Client: The target is ATP-dependent Clp protease adapter protein ClpS, from Oscillatoriales.

Target sequence: MSVETLEKRSTVRKLAPRYRVLLHNDEFNSMEYVVQTLMQTIPSLTQPQAVSIMMEAHTNGIALVIICAQEHAEFYCETLKNHGLTSTIEPDE

Starting nanobody, numbered sequentially along its chain: QVQLQESGGGLVQPGGSLRLSCAASGSISGAAGVGWYRQAPGKQREPVAISLSRRITTYAEPVKGRFTISRDNAQNKVYLQMNSLKPEDTAVYYCWLYMRAIGQDSWGQGTQVTVSS

This is the structural model for those sequences.
Amino acid sequence: MSVETLEKRSTVRKLAPRYRVLLHNDEFNSMEYVVQTLMQTIPSLTQPQAVSIMMEAHTNGIALVIICAQEHAEFYCETLKNHGLTSTIEPDE
Amino acid sequence: QVQLQESGGGLVQPGGSLRLSCAASGSISGAAGVGWYRQAPGKQREPVAISLSRRITTYAEPVKGRFTISRDNAQNKVYLQMNSLKPEDTAVYYCWLYMRAIGQDSWGQGTQVTVSS
Repeated sequence: MSVETLEKRSTVRKLAPRYRVLLHNDEFNSMEYVVQTLMQTIPSLTQPQAVSIMMEAHTNGIALVIICAQEHAEFYCETLKNHGLTSTIEPDE
Repeated sequence: QVQLQESGGGLVQPGGSLRLSCAASGSISGAAGVGWYRQAPGKQREPVAISLSRRITTYAEPVKGRFTISRDNAQNKVYLQMNSLKPEDTAVYYCWLYMRAIGQDSWGQGTQVTVSS
């Protein structure tokens, strides 16, 4: 195993990048349903936070839901999509 | 499109109360959301109170416990009761309403609230 290989492994040991979970505007679901779904999917969100996220997506087309580790971001995004919302993730940079 | 007209603004001393009224030109019983926003000089317009249902009614942190949003579907009005007013509440207050069937937001022209000695 070369020194270059060990250095690459050491670099990979840095903290995993965090991901942004995004909510996109929704013309099919009620505003109340969107808020309820956000709170059920992400228990750390308060009702005011969920309303703010929903309104941001409504007004601007997209909103940041939460920043978290990739595994959690993928779970939240998939769960939101399973409930009929439009969600994506992207690296937090 | 629903037209909105605010009233009830004015000058009030700190600690006082004021009730804003928002009259709609048509029925509001189908509104998916109603709310109040405010804009202080040099600042962006910000939400003050938003009601999506009796179960989902939220307030901005600085006004929580002091302000109450309500609606009267029979009279097609939305209200904002403002108690324990502070100089920091000085702003133009805007009524907001969203009718899902139309897919459009409706905004009033605003009413000035000034809290000063």

Consultant: All structures and outcomes here are computed predictions, untested by experiment.

Client: In the binder, Leu52 touches target Met31 and Met54, Arg55 makes a backbone hydrogen bond to target Gln47, and Ile56 lies against target Glu32, Val35 and Gln47. Arg100 bonds to the target's Phe28 backbone and touches Asn29. Do Leu52→Phe, Arg55→His, Ile56→Asn and Arg100→Lys make it stick better?

Consultant: No, predicted binding is far worse, with no reliable pose. Crowding at 52 or lost hydrophobic contact at 56 could contribute, but the four edits cannot be separated.

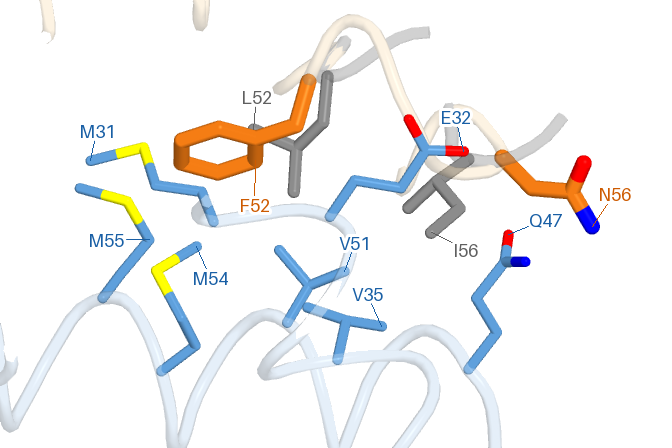
Leu52→Phe and Ile56→Asn on the earlier pose near target Met31 and Val35, with old side chains gray, new ones orange and target residues blue. These views use one predicted model apiece and draw its polar contacts as dashes; some don't hold up in repeat predictions, and the text doesn't count them.

Client: How do Leu52→Trp, beside target Met31 and Met54, and Arg100→Gly, beside target Phe28 and Asn29, affect the bound state?

Consultant: The modelled bound state is greatly destabilised, and its geometry is uncertain. Tryptophan may be too large for this spot, and glycine has no side chain to reach the target loop.

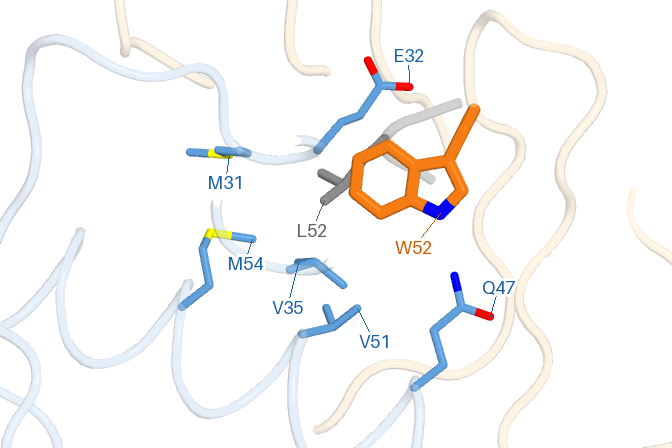
Leu52→Trp near target Met31, Val35 and Met54.

Client: Binder Ile56 touches target Glu32, Val35 and Gln47, and Thr58 touches target Gln47, Pro48 and Val51. Do Ile56→Tyr and Thr58→Trp weaken or strengthen the association?

Consultant: They weaken it sharply in the prediction. Tyr56 keeps the same neighbours, while Trp58 rests on target Pro48 and Val51 and bonds to the Pro48 backbone. However, binder Ile50 loses target Val51, and Asp105 stops resting on target His58. The two rings may prop the surfaces apart.

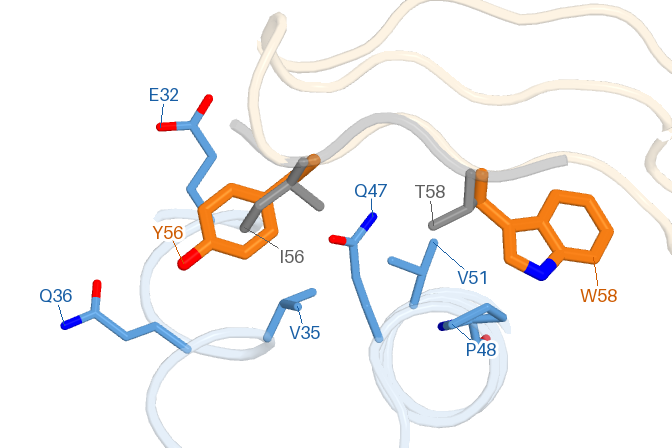
Ile56→Tyr and Thr58→Trp near target Val35, Gln47, Pro48 and Val51.

Client: Describe the affinity change from Ile56→Leu, Arg100→Lys, Ile102→Arg and Gln104→Thr. The first sits by target Val35, the second by target Phe28, and the others have no stable contact.

Consultant: Predicted affinity falls. Leu56 keeps isoleucine's partners, Lys100 bonds to the target's Glu27 backbone instead, and bonding to target Gln47 moves from binder Arg55 to Thr57 and Thr58. The edits at 102 and 104 add no contact. These exchanges do not clearly explain the decline.

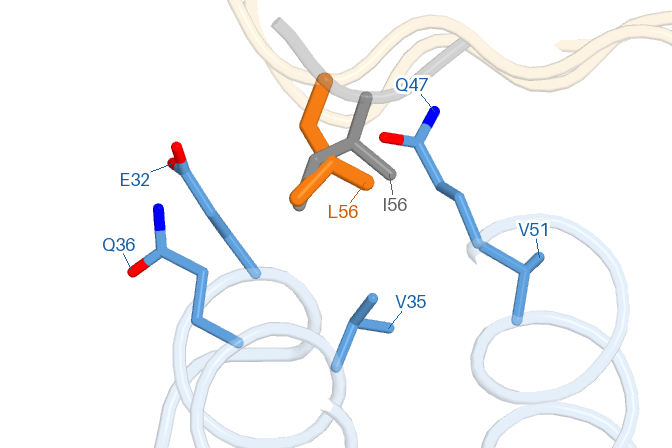
Ile56→Leu near target Glu32, Val35 and Gln47.

Client: Binder Ile50 meets target Val51 and Met55, while Ser53, Arg55 and Arg100 bond to target Glu32, Gln47 and Phe28 respectively. Briefly, how do Ile50→Met, Ser53→Leu, Arg55→Gln and Arg100→Thr change binding?

Consultant: They severely erode predicted binding, leaving no trustworthy placement. Leucine cannot replace serine's hydrogen bond, and threonine is probably too short to reach the loop.

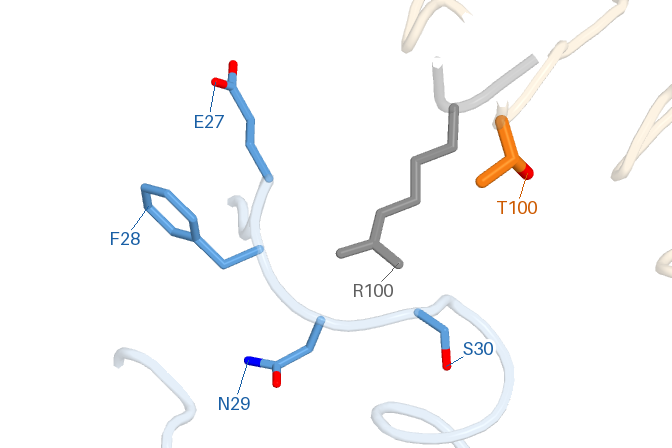
Arg100→Thr near target Glu27, Phe28 and Asn29.

Client: Binder Ser53 hydrogen-bonds to target Glu32, and Asp105 to target His58. Claim: Ser53→Asn with Asp105→Glu beats the baseline, still the starting design. Agree or disagree?

Consultant: Disagree; it is predicted to bind far worse, without settling into a clear pose. Both edits keep polarity but add length, so one or both bonds may depend on a short side chain.

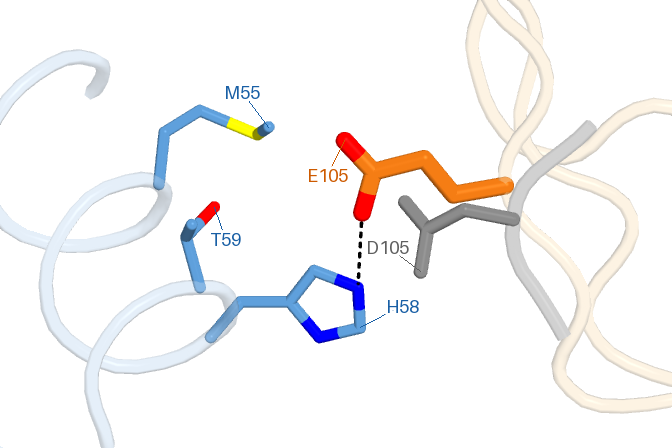
Asp105→Glu near target Met55, His58 and Thr59.

Client: Do Ile50→Val, Arg55→His, Arg100→Tyr and Asp105→Ser improve sticking? The old residues contact target Val51 and Met55, Gln47, the Phe28 loop and His58, respectively.

Consultant: No, computed binding is much worse, and no dependable pose emerges. Shortening 50 and 105 while replacing arginine may loosen several attachments at once.

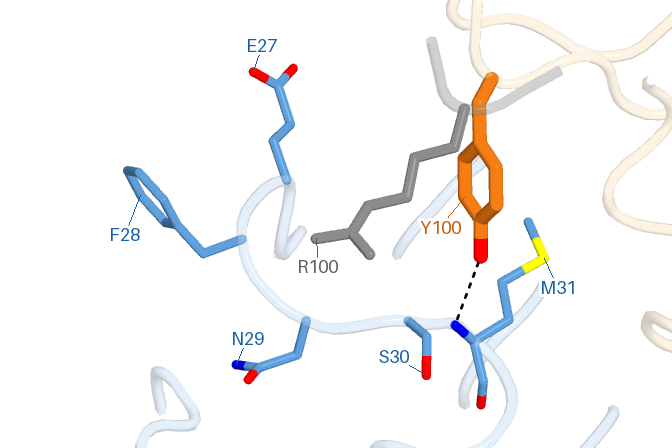
Arg100→Tyr near target Phe28, Asn29 and Met31.

Client: Binder Leu52 touches target Met31 and Met54; Arg55, Ile56 and, faintly, Thr57 meet target Gln47. What do Leu52→Ile, Arg55→Ser, Ile56→Tyr and Thr57→Gln do to the bound state?

Consultant: It is strongly destabilised in the model. Ile52 adds target Glu32, Tyr56 bonds to target Gln36, and Ser55 and Gln57 make backbone bonds to target Gln47. Yet binder Ser53 loses its bond to target Glu32, and Ile50 leaves target Val51. The new contacts apparently fail to repay those displaced.

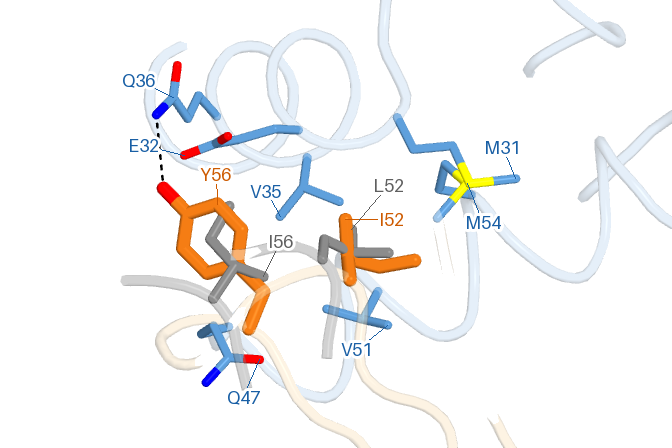
Ile56→Tyr and Leu52→Ile near target Met31, Glu32, Gln36 and Gln47.

Client: Binder Thr57 grazes target Gln47, and Tyr98 lies against target Met31 and His58. Do Thr57→Ile and Tyr98→Ile weaken or strengthen the association?

Consultant: They strengthen the predicted association, making this the baseline. Ile57 takes over from Arg55 the backbone bond to target Gln47, and Ile98 meets target Met31 and Met55, suitably hydrophobic partners. Binder Ala32 gains target Met31, Met99 gains a backbone bond to target His58, and Arg100 trades the target's Phe28 backbone for Asp26. The binder's loops may seat better, though neither edit can be credited alone.

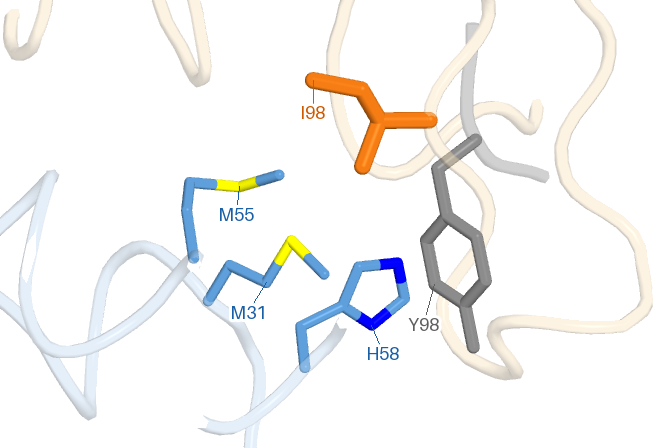
Tyr98→Ile near target Met31, Met55 and His58.

Client: Describe the affinity change from Ile50→Met, Thr58→Val, Ile98→Leu and Arg100→Tyr. The first two positions share target Val51, Ile98 touches target Met31 and Met55, and Arg100 bonds to the target's Asp26 and Asn29 backbones.

Consultant: Predicted affinity falls steeply, and the binder cannot be placed reliably. Tyrosine probably cannot reproduce arginine's several hydrogen bonds, although the other edits may also disturb the fit.

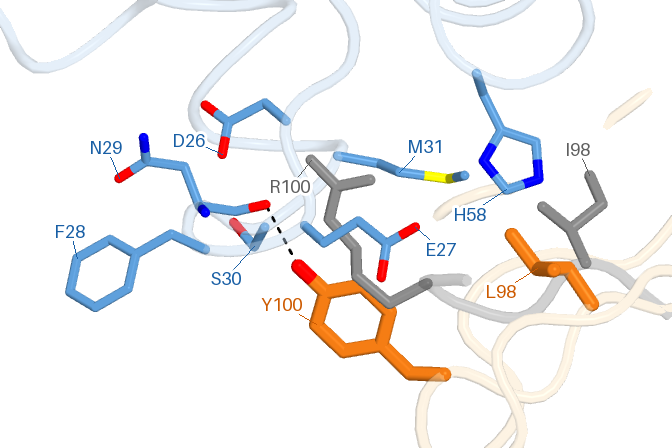
Arg100→Tyr and Ile98→Leu near target Asp26, Asn29, Met31 and His58.

Client: Explain briefly how Ser53→Arg, Thr58→Ser, Ile98→Tyr and Arg100→Ser change binding. Their present target partners include Glu32, Pro48, Met31 and Asn29, respectively.

Consultant: They erode modelled binding heavily, and the pose moves. Arg53 only brushes target Glu32 despite the opposite charge, Ser58 retains just target Val51, and Ser100 holds nothing steadily. Tyr98 returns to target Met31 and His58. Lost hydrogen bonds at 53 and 100 are a plausible cause.

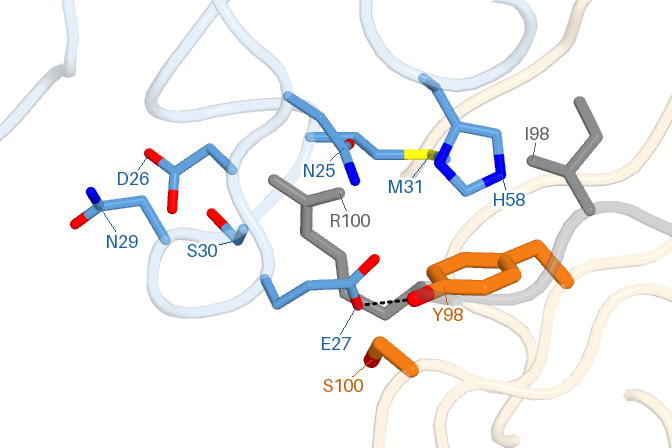
Arg100→Ser and Ile98→Tyr near target Asp26, Asn29, Met31 and His58.

Client: Binder Met99 has a backbone bond to target His58, and Ile102 now touches target His58 and Thr59. Claim: Met99→Asn with Ile102→Val beats the baseline. Agree?

Consultant: Disagree; expected binding is far worse. Neither new residue keeps a stable contact. Even a backbone bond may depend on side chains that shape the loop carrying it.

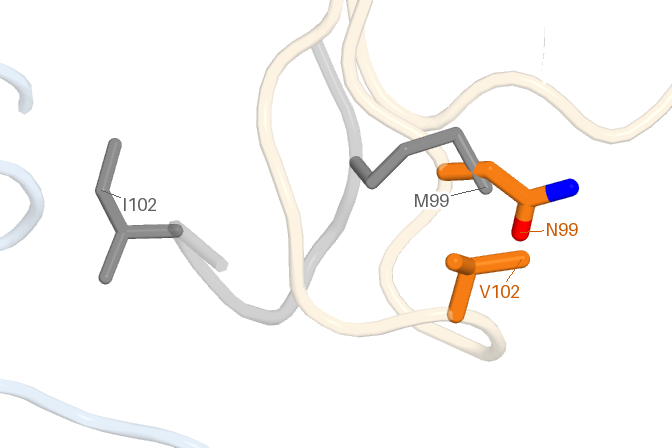
Ile102→Val and Met99→Asn, with the old binder laid onto the new pose.

Client: Binder Ala32 and Leu52 touch target Met31, Ala101 skims target Glu27 and His58, and Ile102 meets target His58 and Thr59. Do Ala32→Val, Leu52→Gly, Ala101→Gly and Ile102→Leu make it stick better?

Consultant: No, predicted binding is far poorer, with no credible pose. Removing leucine probably leaves a hydrophobic gap, and two glycines may make the loops too flexible.

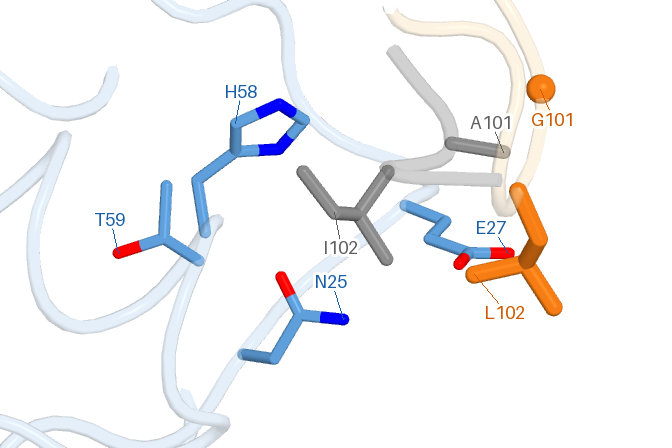
Ile102→Leu and Ala101→Gly on the earlier pose near target Glu27, His58 and Thr59.

Client: Binder Ser29 has no lasting contact, while Ala32 touches target Met31. How would you characterise the bound state after Ser29→Ala and Ala32→Gly?

Consultant: Its predicted stability is essentially unaltered, so the baseline stays. Gly32 hardly reaches target Met31, and binder Thr58 and Ile98 lose some packing. Meanwhile, Leu52 gains target Glu32 and Val35, which may compensate.

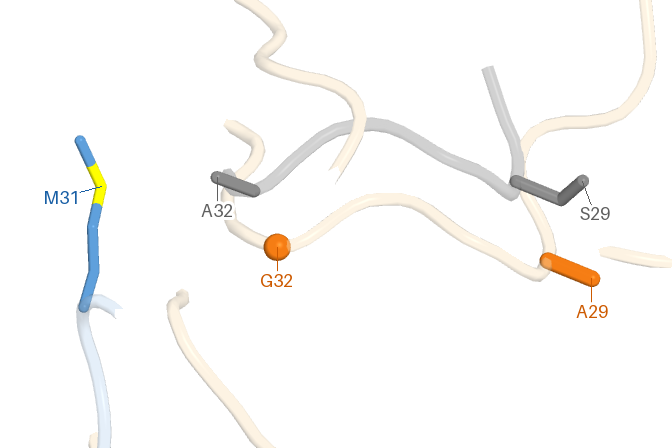
Ala32→Gly and Ser29→Ala with target Met31.

Client: Do Ile56→Phe, against target Glu32, Val35 and Gln47, and Arg100→Glu, at the target's Asp26 to Asn29 loop, weaken or strengthen the association?

Consultant: They greatly weaken it in the model, and the binder shifts. Phe56 adds target Gln36, but Glu100 has no steady partner, and binder Met99 loses its bond to target His58. Glutamate cannot donate hydrogen bonds to backbone carbonyls and may be repelled by target Asp26 and Glu27.

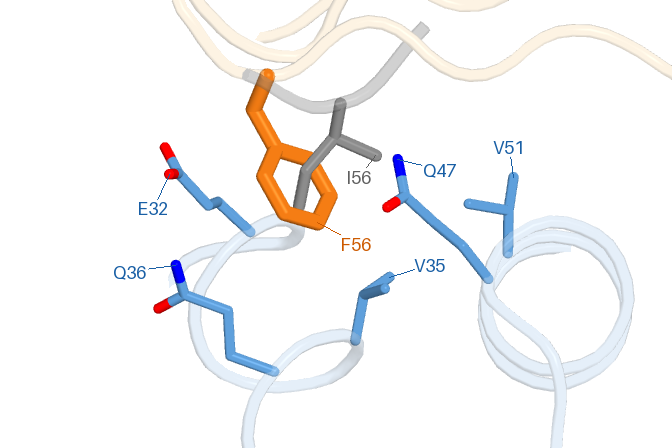
Ile56→Phe near target Glu32, Val35, Gln36 and Gln47.

Client: Binder Ala32 rests on target Met31, and Ser53 bonds to target Glu32. Describe the affinity change from Ala32→Leu and Ser53→Lys.

Consultant: Predicted affinity drops sharply, and the pose is unresolved. Lysine could in principle pair with glutamate, but one or both positions probably lack room for a long side chain.

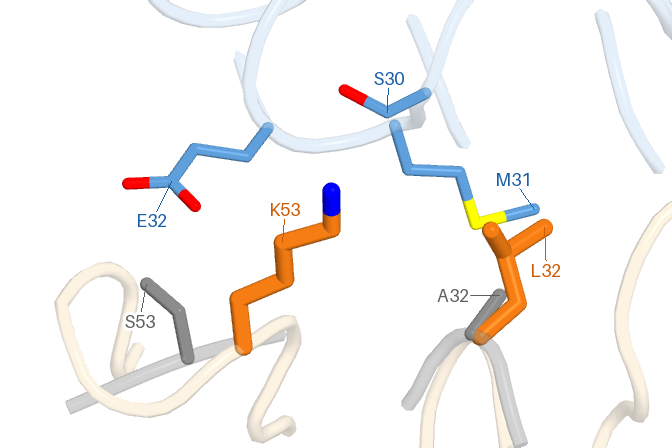
Ala32→Leu and Ser53→Lys on the earlier pose near target Ser30, Met31 and Glu32.

Client: Binder Ile98 touches target Met31 and Met55, and Arg100 holds the target's Asp26 and Asn29 backbones. In short, how do Ile98→Tyr and Arg100→Gly change binding?

Consultant: They erode computed binding severely. Tyr98 meets target Met31 and His58, but Gly100 makes no lasting contact, and binder Ala32 and Met99 lose their holds. Releasing the target loop likely contributes.

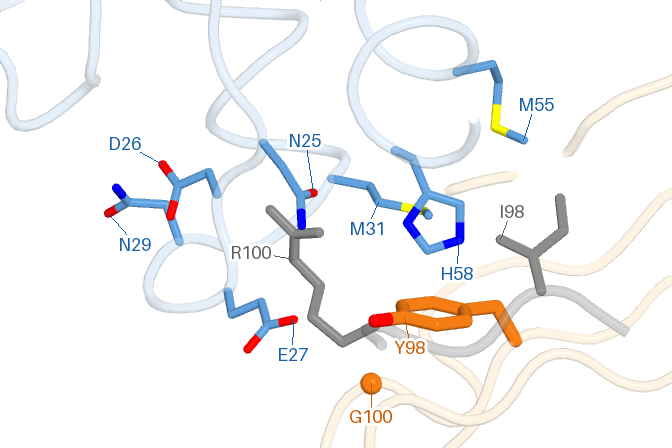
Arg100→Gly and Ile98→Tyr near target Asp26, Asn29, Met31 and His58.

Client: Binder Ala32 and Ile98 touch target Met31, Arg100 holds that same loop, and Gln104 has no stable partner. Claim: Ala32→Gly, Ile98→Tyr, Arg100→Gln and Gln104→Glu together beat the baseline. Agree?

Consultant: Agree, this variant is predicted to bind better and becomes the baseline. Gln100 bonds to the target's Phe28 and Asn29 backbones, and Tyr98 meets target Met31 and His58. Gly32 scarcely touches the target, and Glu104 stays free. Binder Leu52 gains target Glu32 and Val35, and Trp96 regains target Met31, though Met99 and Ile102 let go. The previous variant also has Tyr98, which suggests that glutamine's bonds matter, but the edits at 32 and 104 may contribute.

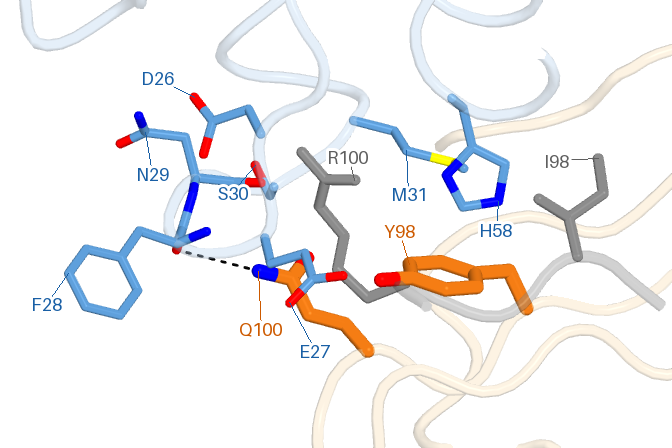
Arg100→Gln and Ile98→Tyr near target Phe28, Asn29, Met31 and His58.

Client: Binder Gly32 grazes target Met31, Gln100 bonds to target Phe28 and Asn29, and Arg54 and Gly103 lack steady contacts. Do Gly32→Ala, Arg54→Glu, Gln100→Arg and Gly103→Arg weaken or strengthen the association?

Consultant: They weaken the predicted association, even though Arg103 forms a salt bridge with target Glu27. Ala32 remains marginal and Glu54 unengaged. Arg100 keeps the bond to target Phe28 but only rests against Asn29 and Ser30, and binder Leu52 loses target Glu32. Those losses may outweigh the salt bridge.

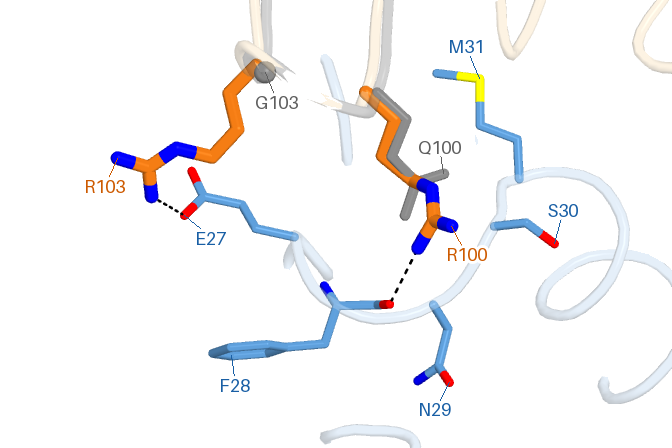
Gln100→Arg and Gly103→Arg near target Glu27, Phe28 and Asn29.

Client: Which design is best overall?

Consultant: The one carrying Ala32→Gly, Thr57→Ile, Arg100→Gln and Gln104→Glu, with Tyr98 restored. It is predicted to bind far better than the start, with a confidently modelled interface.

Its sequence: QVQLQESGGGLVQPGGSLRLSCAASGSISGAGGVGWYRQAPGKQREPVAISLSRRIITYAEPVKGRFTISRDNAQNKVYLQMNSLKPEDTAVYYCWLYMQAIGEDSWGQGTQVTVSS

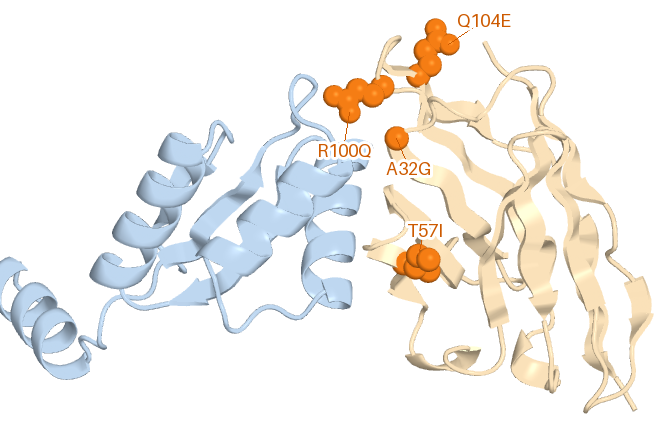
The final complex, with the target pale blue, the binder pale orange and side chains that differ from the start as orange spheres.

Client: What does this target want from a binder?

Consultant: The predictions favor hydrophobic cover for the target's helices around Met31, Val35, Val51, Met54 and Met55. The binder supplies it through medium-sized Ile50, Leu52 and Ile56 and aromatic Trp96 and Tyr98, with compact Thr58 against target Pro48.

Around that patch, they favor hydrogen bonds of suitable reach: Ser53 to target Glu32, Asp105 to target His58, a backbone bond from 57 to target Gln47, and a long donor at 100, glutamine or arginine, for the target's loop backbone. Binder position 32 does well with glycine or alanine.

They disfavor aromatics at binder positions 52, 56 and 58, larger residues at 53, short, acidic or aromatic ones at 100, and new contacts that displace established ones. Because every variant combines edits, these are inferred tendencies, and none is isolated to a single edit.